The target is a protein-tyrosine-phosphatase from Bacillales.

Target sequence: MIRVLFICLGNICRSPMAEAIFRHIVTNNNLQDQFTIDSAGLGTWHIGNPPHQGTRKILDEKQISYEGQKARKIEAEDGEKFDYIIAMDQQNIDELQSIRQKHPDVVVKKLLDFVPDAKEANVPDPYFAGNFDYTYELVEAGCQQLFNYIEEQHHLDD

Starting minibinder sequence: QSFEERDREYRNEVEALFQAVKEYRRKAEETGDPKYIRKFEKTFALLKKYMLEHVRLLVEEERRNQ

Predicted starting complex, target first:
């Protein structure tokens, strides 16, 4: 079982988008039974809310399911429950240092760290700027490269 | 000042800033007046600052409870 957690600040824009896209990729490769996929936020402001309307709109256009996704706060035990904790930007990483230090076997990296020659180091927060198409482009590329990395590391393409 | 009191203050301030950002954005779009663009930008920066400070408070409290 490969356990992947996506993290952003509020868990309504970027990380639920990454969760949905990554689950879609895994399902299209018939690997859904080998993965646990989730997302969470660093803050508490949106707990219980579905993905942001802008995230839902782009996922609907791409026919990608976000069924049942609701914002939650990251918890200390997530460091025990996940093999990969994937953040959207450097500020997210900075706030994960306690988990990283306590659980050195957990891969804690930015999504775009997996993209060779990435044009961005960080996935920008679209919450107020509204640039959800650009956010989708970056997150989709990151999720595909993360999947390729995990597939290779865990020998899933047999 | 207790964690519970600080947490409540941050939640209230973040909510107030969310509402202010929305209002200045609406006024900027409605009027085209550059003063509302500047107010939006300033208030948005303050919102992000308070959100990060709140996250740091939550992380510190979690550490204390380990």
């Amino acid at each position: 079982m490969i356990r992947v957690l996506f993290i952003c600040l509020g868990n309504i824009c970027r990380s639920p988008m990454a969760e949905a896209i990554f689950r879609h990729i895994v399902t299209n490769n018939n690997l859904q039974d080998q993965f646990t996929i989730d997302s969470a936020g660093l803050g508490t402001w949106h707990i219980g809310n579905p993905p942001h309307q802008g995230t839902r709109k782009i996922l609907d256009e791409k026919q990608i399911s976000y069924e049942g996704q609701k914002a939650r706060k990251i918890e200390a035990e997530d460091g025990e429950k996940f093999d990969y904790i994937i953040a959207m930007d450097q500020q997210n990483i900075d706030e994960l240092q306690s988990i990283r230090q306590k659980h050195p076997d957990v891969v804690v990296k930015k999504l775009l760290d997996f993209v060779p020659d990435a044009k961005e180091a960080n996935v920008p927060d679209p919450y107020f700027a509204g640039n959800f198409d650009y956010t989708y482009e970056l997150v989709e590329a990151g999720c595909q490269q993360l999947f390729n990395y995990i597939e290779e590391q865990h020998h899933l393409d047999d | 000042q207790s964690f519970e009191e600080r947490d409540r203050e941050y939640r209230n301030e973040v909510e107030a800033l969310f509402q202010a950002v929305k209002e200045y954005r609406r006024k900027a779009e409605e009027t085209g007046d550059p003063k509302y663009i500047r107010k939006f930008e300033k208030t948005f920066a303050l919102l992000k600052k308070y959100m990060l400070e709140h996250v740091r408070l939550l992380v510190e409290e979690e550490r204390r409870n380990q």

Every structure and every effect on binding described here is computed, not measured.

## Variant 1

The binder's Phe40 rests against target Phe128, while its His54 lies against target Trp45 and hydrogen-bonds to it. Is binding gained or reduced with Phe40Val + His54Trp?

Prediction: Greatly reduced, so the starting design remains the template.

No reliable bound arrangement emerges. Valine may fall short of Phe128, and tryptophan may be too bulky beside Trp45, but either replacement could be responsible.

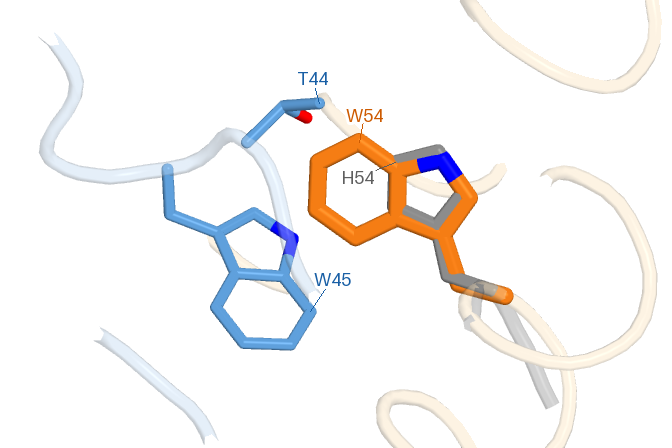
His54Trp, laid onto the earlier design's pose near target Thr44 and Trp45, with the old side chain gray, the new one orange and target residues blue. Here and below, any dashes link polar atoms that lie close in one sampled model; the text goes by what most predictions agree on, which may be fewer bonds.

## Variant 2

Val14, on the binder's first helix, and His54, on its second, both touch target Trp45. What would you expect Val14Tyr + His54Asn to do to the strength of binding?

Prediction: Probably weaken it severely.

The binder cannot be placed with confidence. Tyrosine may crowd Trp45, and asparagine, although able to hydrogen-bond, has no ring to lay against it.

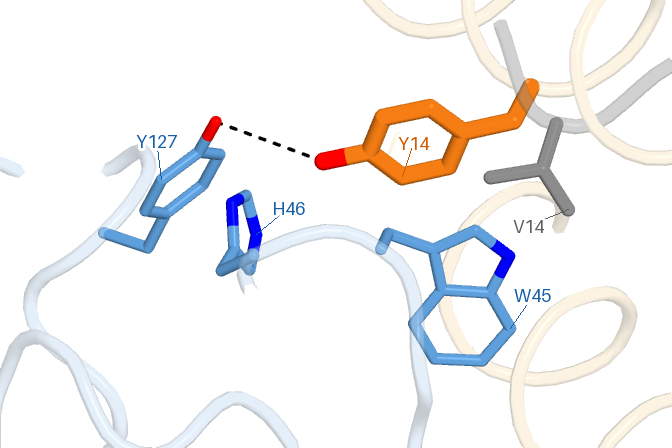
Val14Tyr beside target Trp45, His46 and Tyr127.

## Variant 3

Binder Val21 leans on target Phe128, and binder Arg25 hydrogen-bonds to that residue's backbone. What follows from Val21Leu + Arg25Phe for target engagement?

Prediction: Probably much weaker engagement.

The complex is too uncertain to reveal new contacts. A phenylalanine side chain cannot donate arginine's hydrogen bond, and leucine needs more room than valine, so either might unsettle this end of the interface.

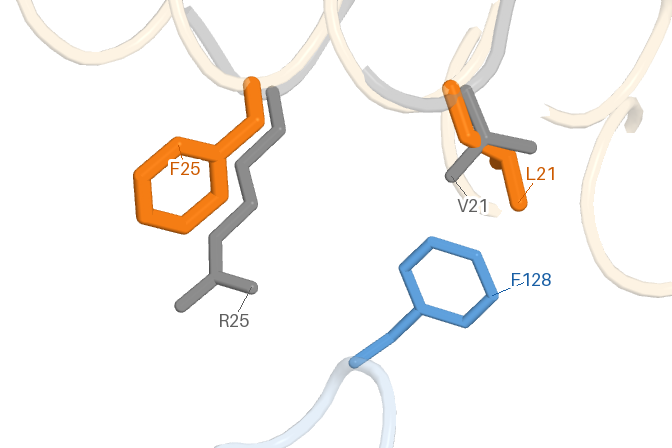
Val21Leu + Arg25Phe, laid onto the earlier design's pose near target Phe128.

## Variant 4

The binder's Phe44 meets target Phe128, and its Met51 reaches target Leu9 and Trp45. Does Phe44Leu + Met51Ile leave binding unchanged?

Prediction: No, modelled binding drops sharply.

Both replacements stay hydrophobic, yet no convincing pose remains. Shape may be the problem: isoleucine branches near the backbone and may be unable to follow the path of methionine's slender, flexible chain.

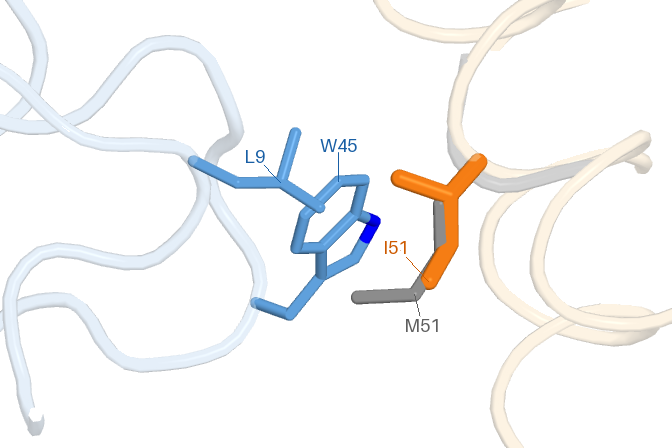
Met51Ile, laid onto the earlier design's pose near target Leu9 and Trp45.

## Variant 5

Binder Phe18 sits against target His46, Tyr127 and Phe128, and binder Leu58 against target Lys73. What's the binding outcome of Phe18Asp + Leu58Val?

Prediction: No meaningful shift, and the template is kept.

Asp18 hydrogen-bonds to Tyr127, while Val58 only grazes Lys73. The new bond may offset the lost packing, or the original contacts may contribute little.

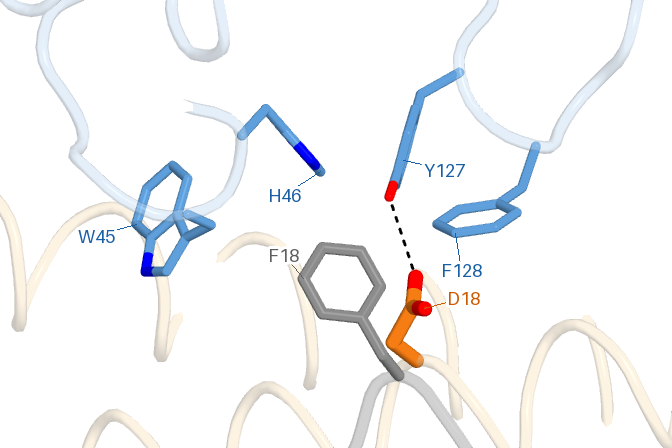
Phe18Asp among target Trp45, His46, Tyr127 and Phe128.

## Variant 6

The template still has Phe18 against target His46, Tyr127 and Phe128, and Arg25 bonded to the Phe128 backbone. Should we expect Phe18Tyr + Arg25Glu to boost binding?

Prediction: No, expect a steep decline.

There is no dependable pose to inspect. Glutamate cannot stand in for arginine as a hydrogen-bond donor, which suggests a cause shared with variant 3, though tyrosine's added hydroxyl could also crowd the site.

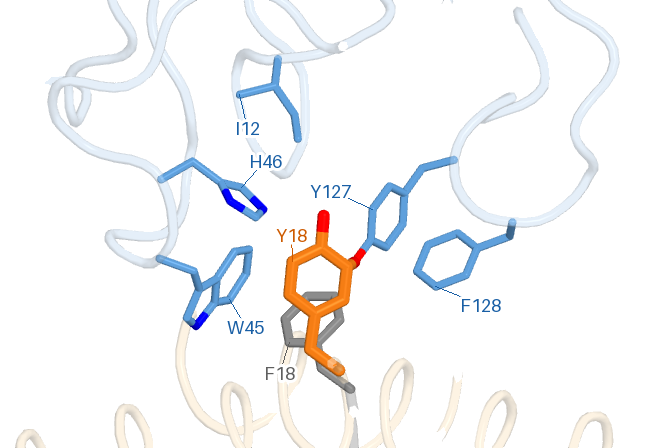
Phe18Tyr with target Ile12, Trp45, His46, Tyr127 and Phe128.

## Variant 7

Consider again binder Phe18, against the target's His46, Tyr127 and Phe128 rings, and binder Leu58, against target Lys73. Is binding gained or reduced with Phe18Arg + Leu58Glu?

Prediction: Reduced by a wide margin.

Glutamate could in principle pair with Lys73, but no trustworthy complex appears. Since smaller residues are tolerated at these positions in variant 5, the cost may lie in fitting and partly burying long, charged side chains.

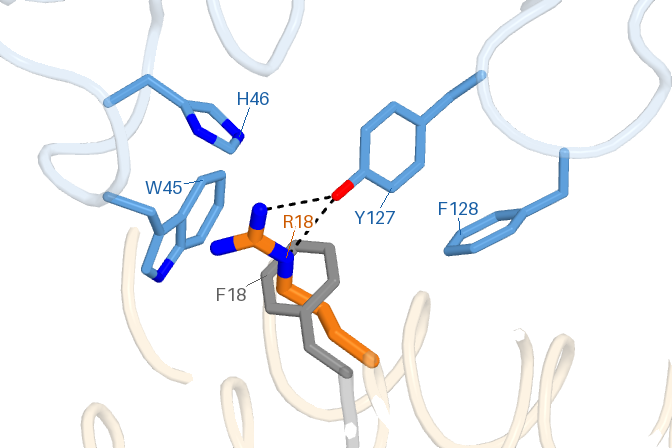
Phe18Arg near target Trp45, His46, Tyr127 and Phe128.

## Variant 8

Binder Glu41 has no consistent contact with the target, while binder Leu58 touches target Lys73. What, if anything, would you expect Glu41Gln + Leu58Phe to do to binding?

Prediction: Probably strengthen it, and this variant becomes the template.

Phe58 keeps the contact with Lys73 and also covers target Thr44. Its broad ring plausibly suits the threonine methyl group and the hydrocarbon stem of lysine. Gln41 still makes no lasting contact, but removing a negative charge there may contribute too.

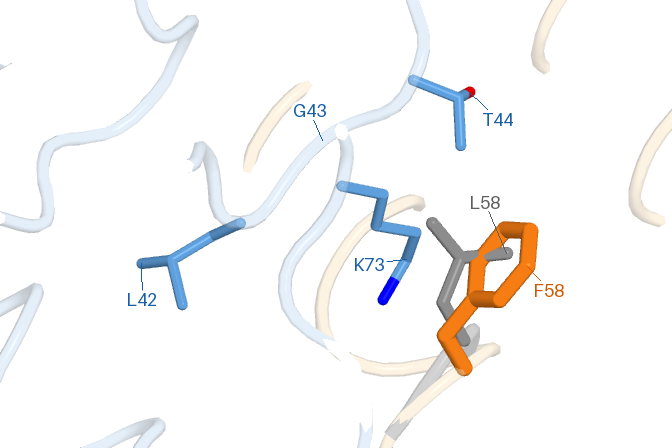
Leu58Phe beside target Leu42, Gly43, Thr44 and Lys73.

## Variant 9

Binder Arg56 lies along target Glu95 and forms a salt bridge with it; binder Phe18 touches target His46, Tyr127 and Phe128. What is the consequence of Phe18His + Arg56Glu for target engagement?

Prediction: Probably weaker engagement.

His18 touches and hydrogen-bonds to Tyr127, but Glu56 puts a negative charge beside Glu95. Elsewhere on the binder, Phe44 reaches Tyr127, and Lys48 meets Phe128 as Val21 leaves it. Turning attraction into repulsion is the likeliest cost.

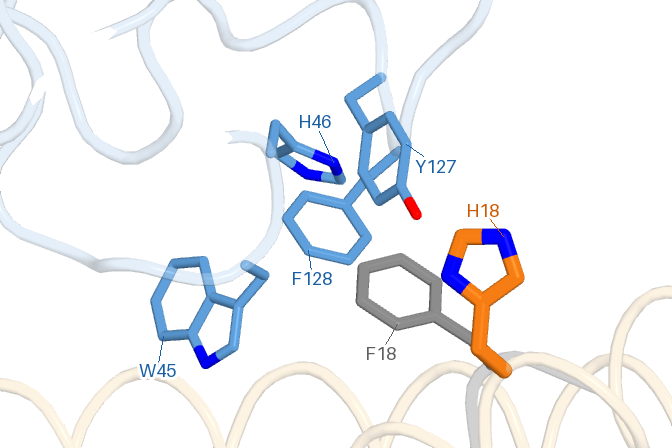
Phe18His among target Trp45, His46, Tyr127 and Phe128.

## Variant 10

The binder's Met51 touches target Leu9 and Trp45, and its His54 both presses on Trp45 and hydrogen-bonds to it. Does Met51Tyr + His54Thr leave binding unchanged?

Prediction: No, computed binding falls a long way.

The binder's placement becomes uncertain. A rigid tyrosine may not fit where methionine bends, and threonine may be too short to reach Trp45.

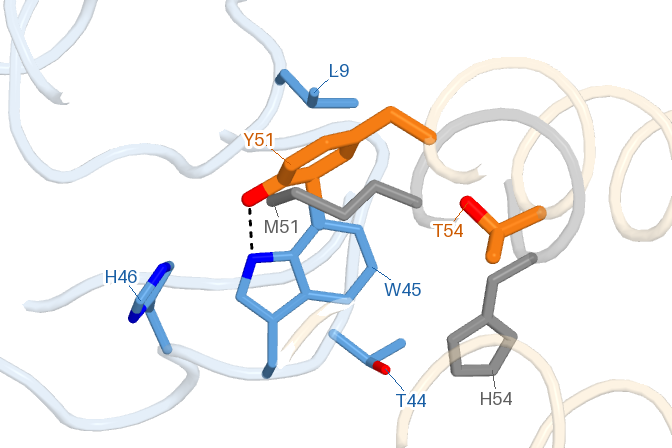
Met51Tyr + His54Thr with target Leu9, Thr44, Trp45 and His46.

## Variant 11

Next to binder Met51, which meets target Leu9 and Trp45, binder Leu52 rests on target Gln91 and Glu95. What's the binding outcome of Met51Phe + Leu52Asn?

Prediction: A large reduction.

Again a variant lacking Met51 has no credible pose, suggesting that hydrophobicity alone is insufficient there. However, asparagine is more polar and less suited to a helix than leucine, so it may share the blame.

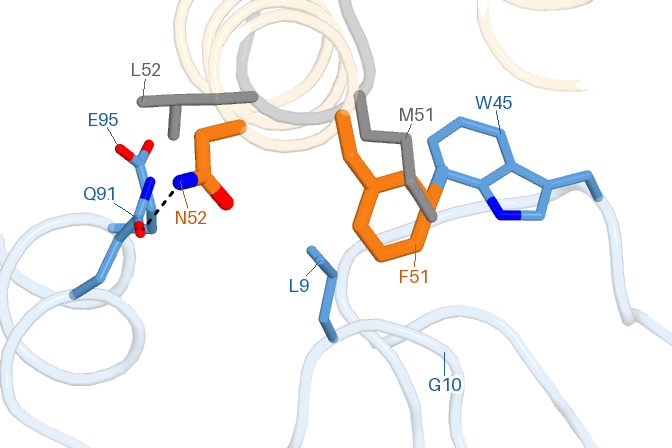
Met51Phe + Leu52Asn with target Leu9, Gly10, Trp45, Gln91 and Glu95.

## Variant 12

Binder Phe58 covers target Thr44 and Lys73, while the binder's terminal Gln66 just brushes target Ser98. Should we expect Phe58Ile + Gln66Phe to boost binding?

Prediction: No, expect a decline.

Ile58 scarcely reaches Thr44 and Lys73. Phe66 settles on target Ala76, and binder Glu62 gains a salt bridge to Lys73, but these additions apparently cannot make up for the missing ring at 58.

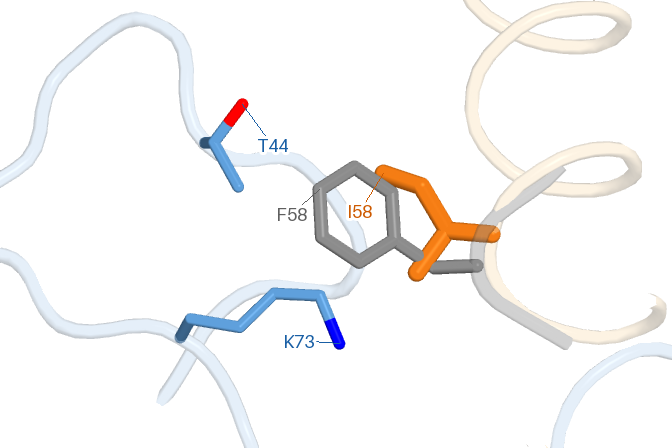
Phe58Ile beside target Thr44 and Lys73.

## Variant 13

Binder Val55 nestles among target Leu42, Trp45 and Glu95, a helical turn from where binder Phe58 meets target Thr44 and Lys73. Is binding gained or reduced with Val55Ala + Phe58Asp?

Prediction: Heavily reduced.

No contacts can be assigned reliably. Both replacements strip nonpolar surface from the same face of the helix, a loss that any attraction between aspartate and Lys73 seems unable to repay.

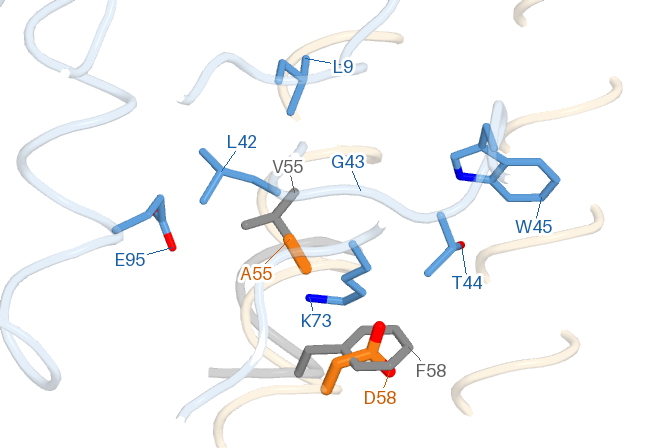
Val55Ala + Phe58Asp with target Leu42, Thr44, Trp45, Lys73 and Glu95.

## Variant 14

The binder's Phe44 lies on target Phe128, and its Val55 sits among target Leu42, Trp45 and Glu95. What would you expect Phe44Tyr + Val55Leu to do to binding strength?

Prediction: Probably weaken it greatly.

These modest enlargements leave the pose unresolved. Together with variant 13, this hints at a valine-sized space at 55, although the hydroxyl of Tyr44 could also interfere.

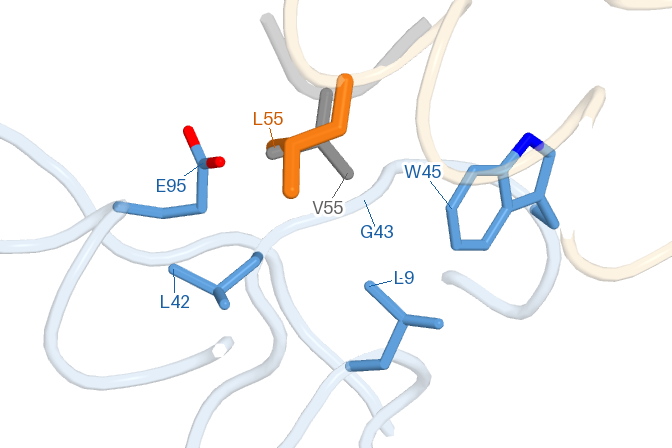
Val55Leu among target Leu9, Leu42, Gly43, Trp45 and Glu95.

## Variant 15

Binder Phe58 spans target Thr44 and Lys73, whereas binder Val59 hardly reaches target Glu95. What do you predict Phe58Leu + Val59Gln does to target engagement?

Prediction: Probably weaker engagement.

Gln59 gains a hydrogen bond to the Glu95 backbone, but Leu58 holds only Lys73. Losing Thr44 reverses the contact gained in variant 8 and supports the inference that the ring matters.

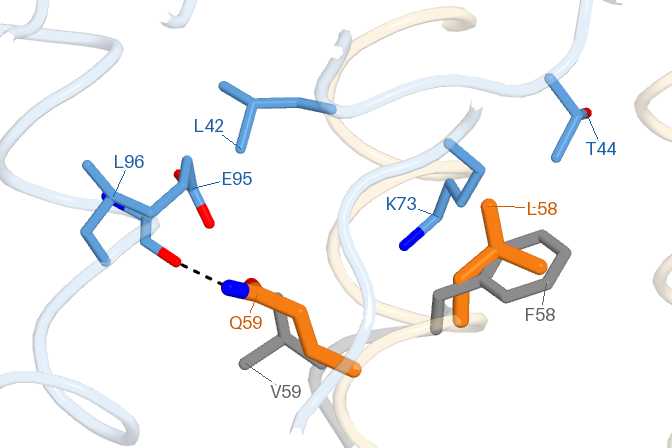
Phe58Leu + Val59Gln with target Leu42, Thr44, Lys73, Glu95 and Leu96.

## Variant 16

Binder Arg11 makes no persistent target contact, and binder Phe44 rests on target Phe128. Does Arg11Leu + Phe44Gln leave binding unchanged?

Prediction: No, modelled binding goes up, and both replacements enter the template.

Gln44 still lies against Phe128 and now hydrogen-bonds to its backbone, while Leu11 lightly brushes target Thr44 and Trp45. Binder Lys48 gains contact with Phe128 as binder Val21 loses it. Glutamine may suit this spot by combining packing with a donor for the target's backbone, though Leu11 may also help.

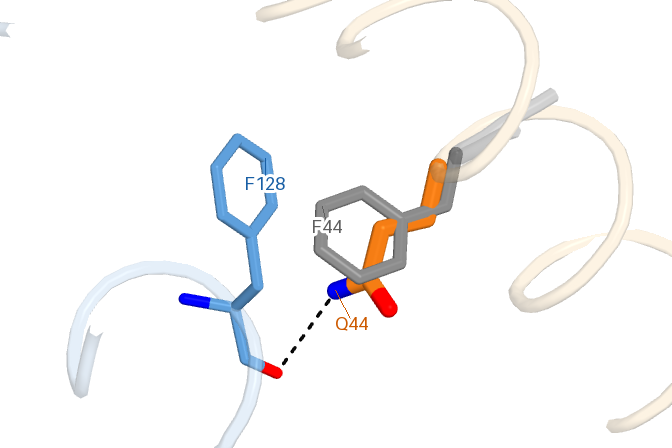
Phe44Gln beside target Phe128.

## Variant 17

Binder Val14 touches target Trp45, and in this template binder Phe18 lies against target Trp45, His46 and Tyr127. What's the binding outcome of Val14Ile + Phe18Met?

Prediction: An improvement, making this variant the template.

Ile14 stays on Trp45, while Met18 only skims the rings that Phe18 touched. Binder Met51 trades target Leu9 for Tyr127, and binder Arg56 loses its packing against target Glu95 but keeps the salt bridge. Redistributing bulk may let the binder settle better around Trp45, but the contacts do not clearly explain the gain.

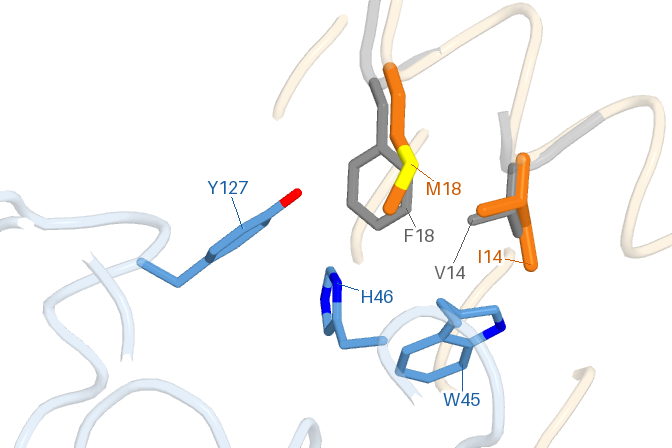
Val14Ile + Phe18Met near target Trp45, His46 and Tyr127.

## Variant 18

Binder His54 still rests on target Trp45 and hydrogen-bonds to it, and binder Phe58 covers target Thr44 and Lys73. Should we expect His54Asp + Phe58Leu to boost binding?

Prediction: No, expect a large decline.

Asp54 preserves both interactions with Trp45, while Leu58 only grazes target Leu42, Thr44 and Lys73. The binder even adds contacts: Leu52 with target Leu9, Val59 with target Glu95, and a salt bridge from Glu62 to Lys73. The lost ring at 58 and partial burial of a charge at 54 may be costly, but contacts alone do not account for so large a drop.

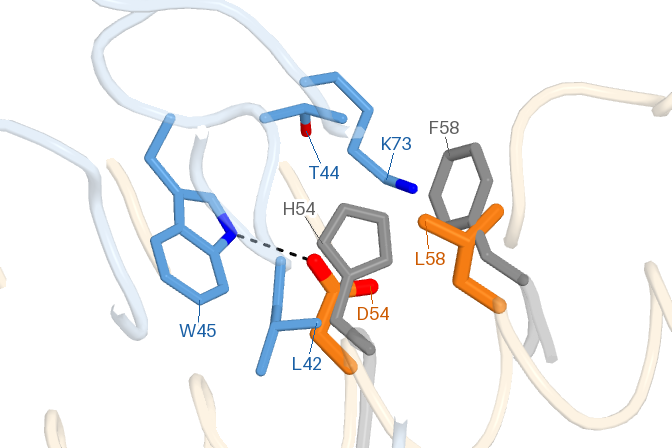
His54Asp + Phe58Leu with target Leu42, Thr44, Trp45 and Lys73.

## What does this target want?

The best design is variant 17, predicted to bind far better than the start. It carries Arg11Leu + Val14Ile + Phe18Met + Glu41Gln + Phe44Gln + Leu58Phe, and its interface is modelled with confidence.

Final sequence: QSFEERDREYLNEIEALMQAVKEYRRKAEETGDPKYIRKFQKTQALLKKYMLEHVRLFVEEERRNQ

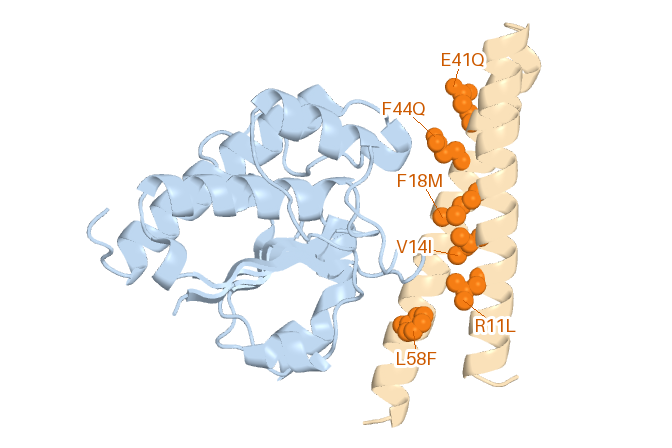
The final complex, with the target pale blue, the binder pale orange and side chains that differ from the start as orange spheres.

The predictions favor an interface carried mainly by the binder's second helix, although paired replacements make each position's role an inference. Around target Trp45, they favor closely fitted binder side chains: a branched aliphatic residue such as isoleucine at 14, flexible methionine at 51, hydrogen-bonding histidine at 54 and compact valine at 55.

On one side, binder Gln44, Leu47, Lys48 and Met51 gather around target Phe128, with glutamine also offering a potential donor to its backbone. On the other, the predictions favor an aromatic ring at binder position 58, over target Thr44 and Lys73, and a positive charge at 56, facing target Glu95. Binder position 18 need not be aromatic.

The predictions argue against replacing binder Met51 or His54, resizing Val55, giving up the ring at 58 or placing a negative charge at 56. Replacing Arg25 also looks risky, at least in the starting design. Extra contacts at the rim are not expected to compensate for a poorer fit along the target's Thr44 and Trp45 loop.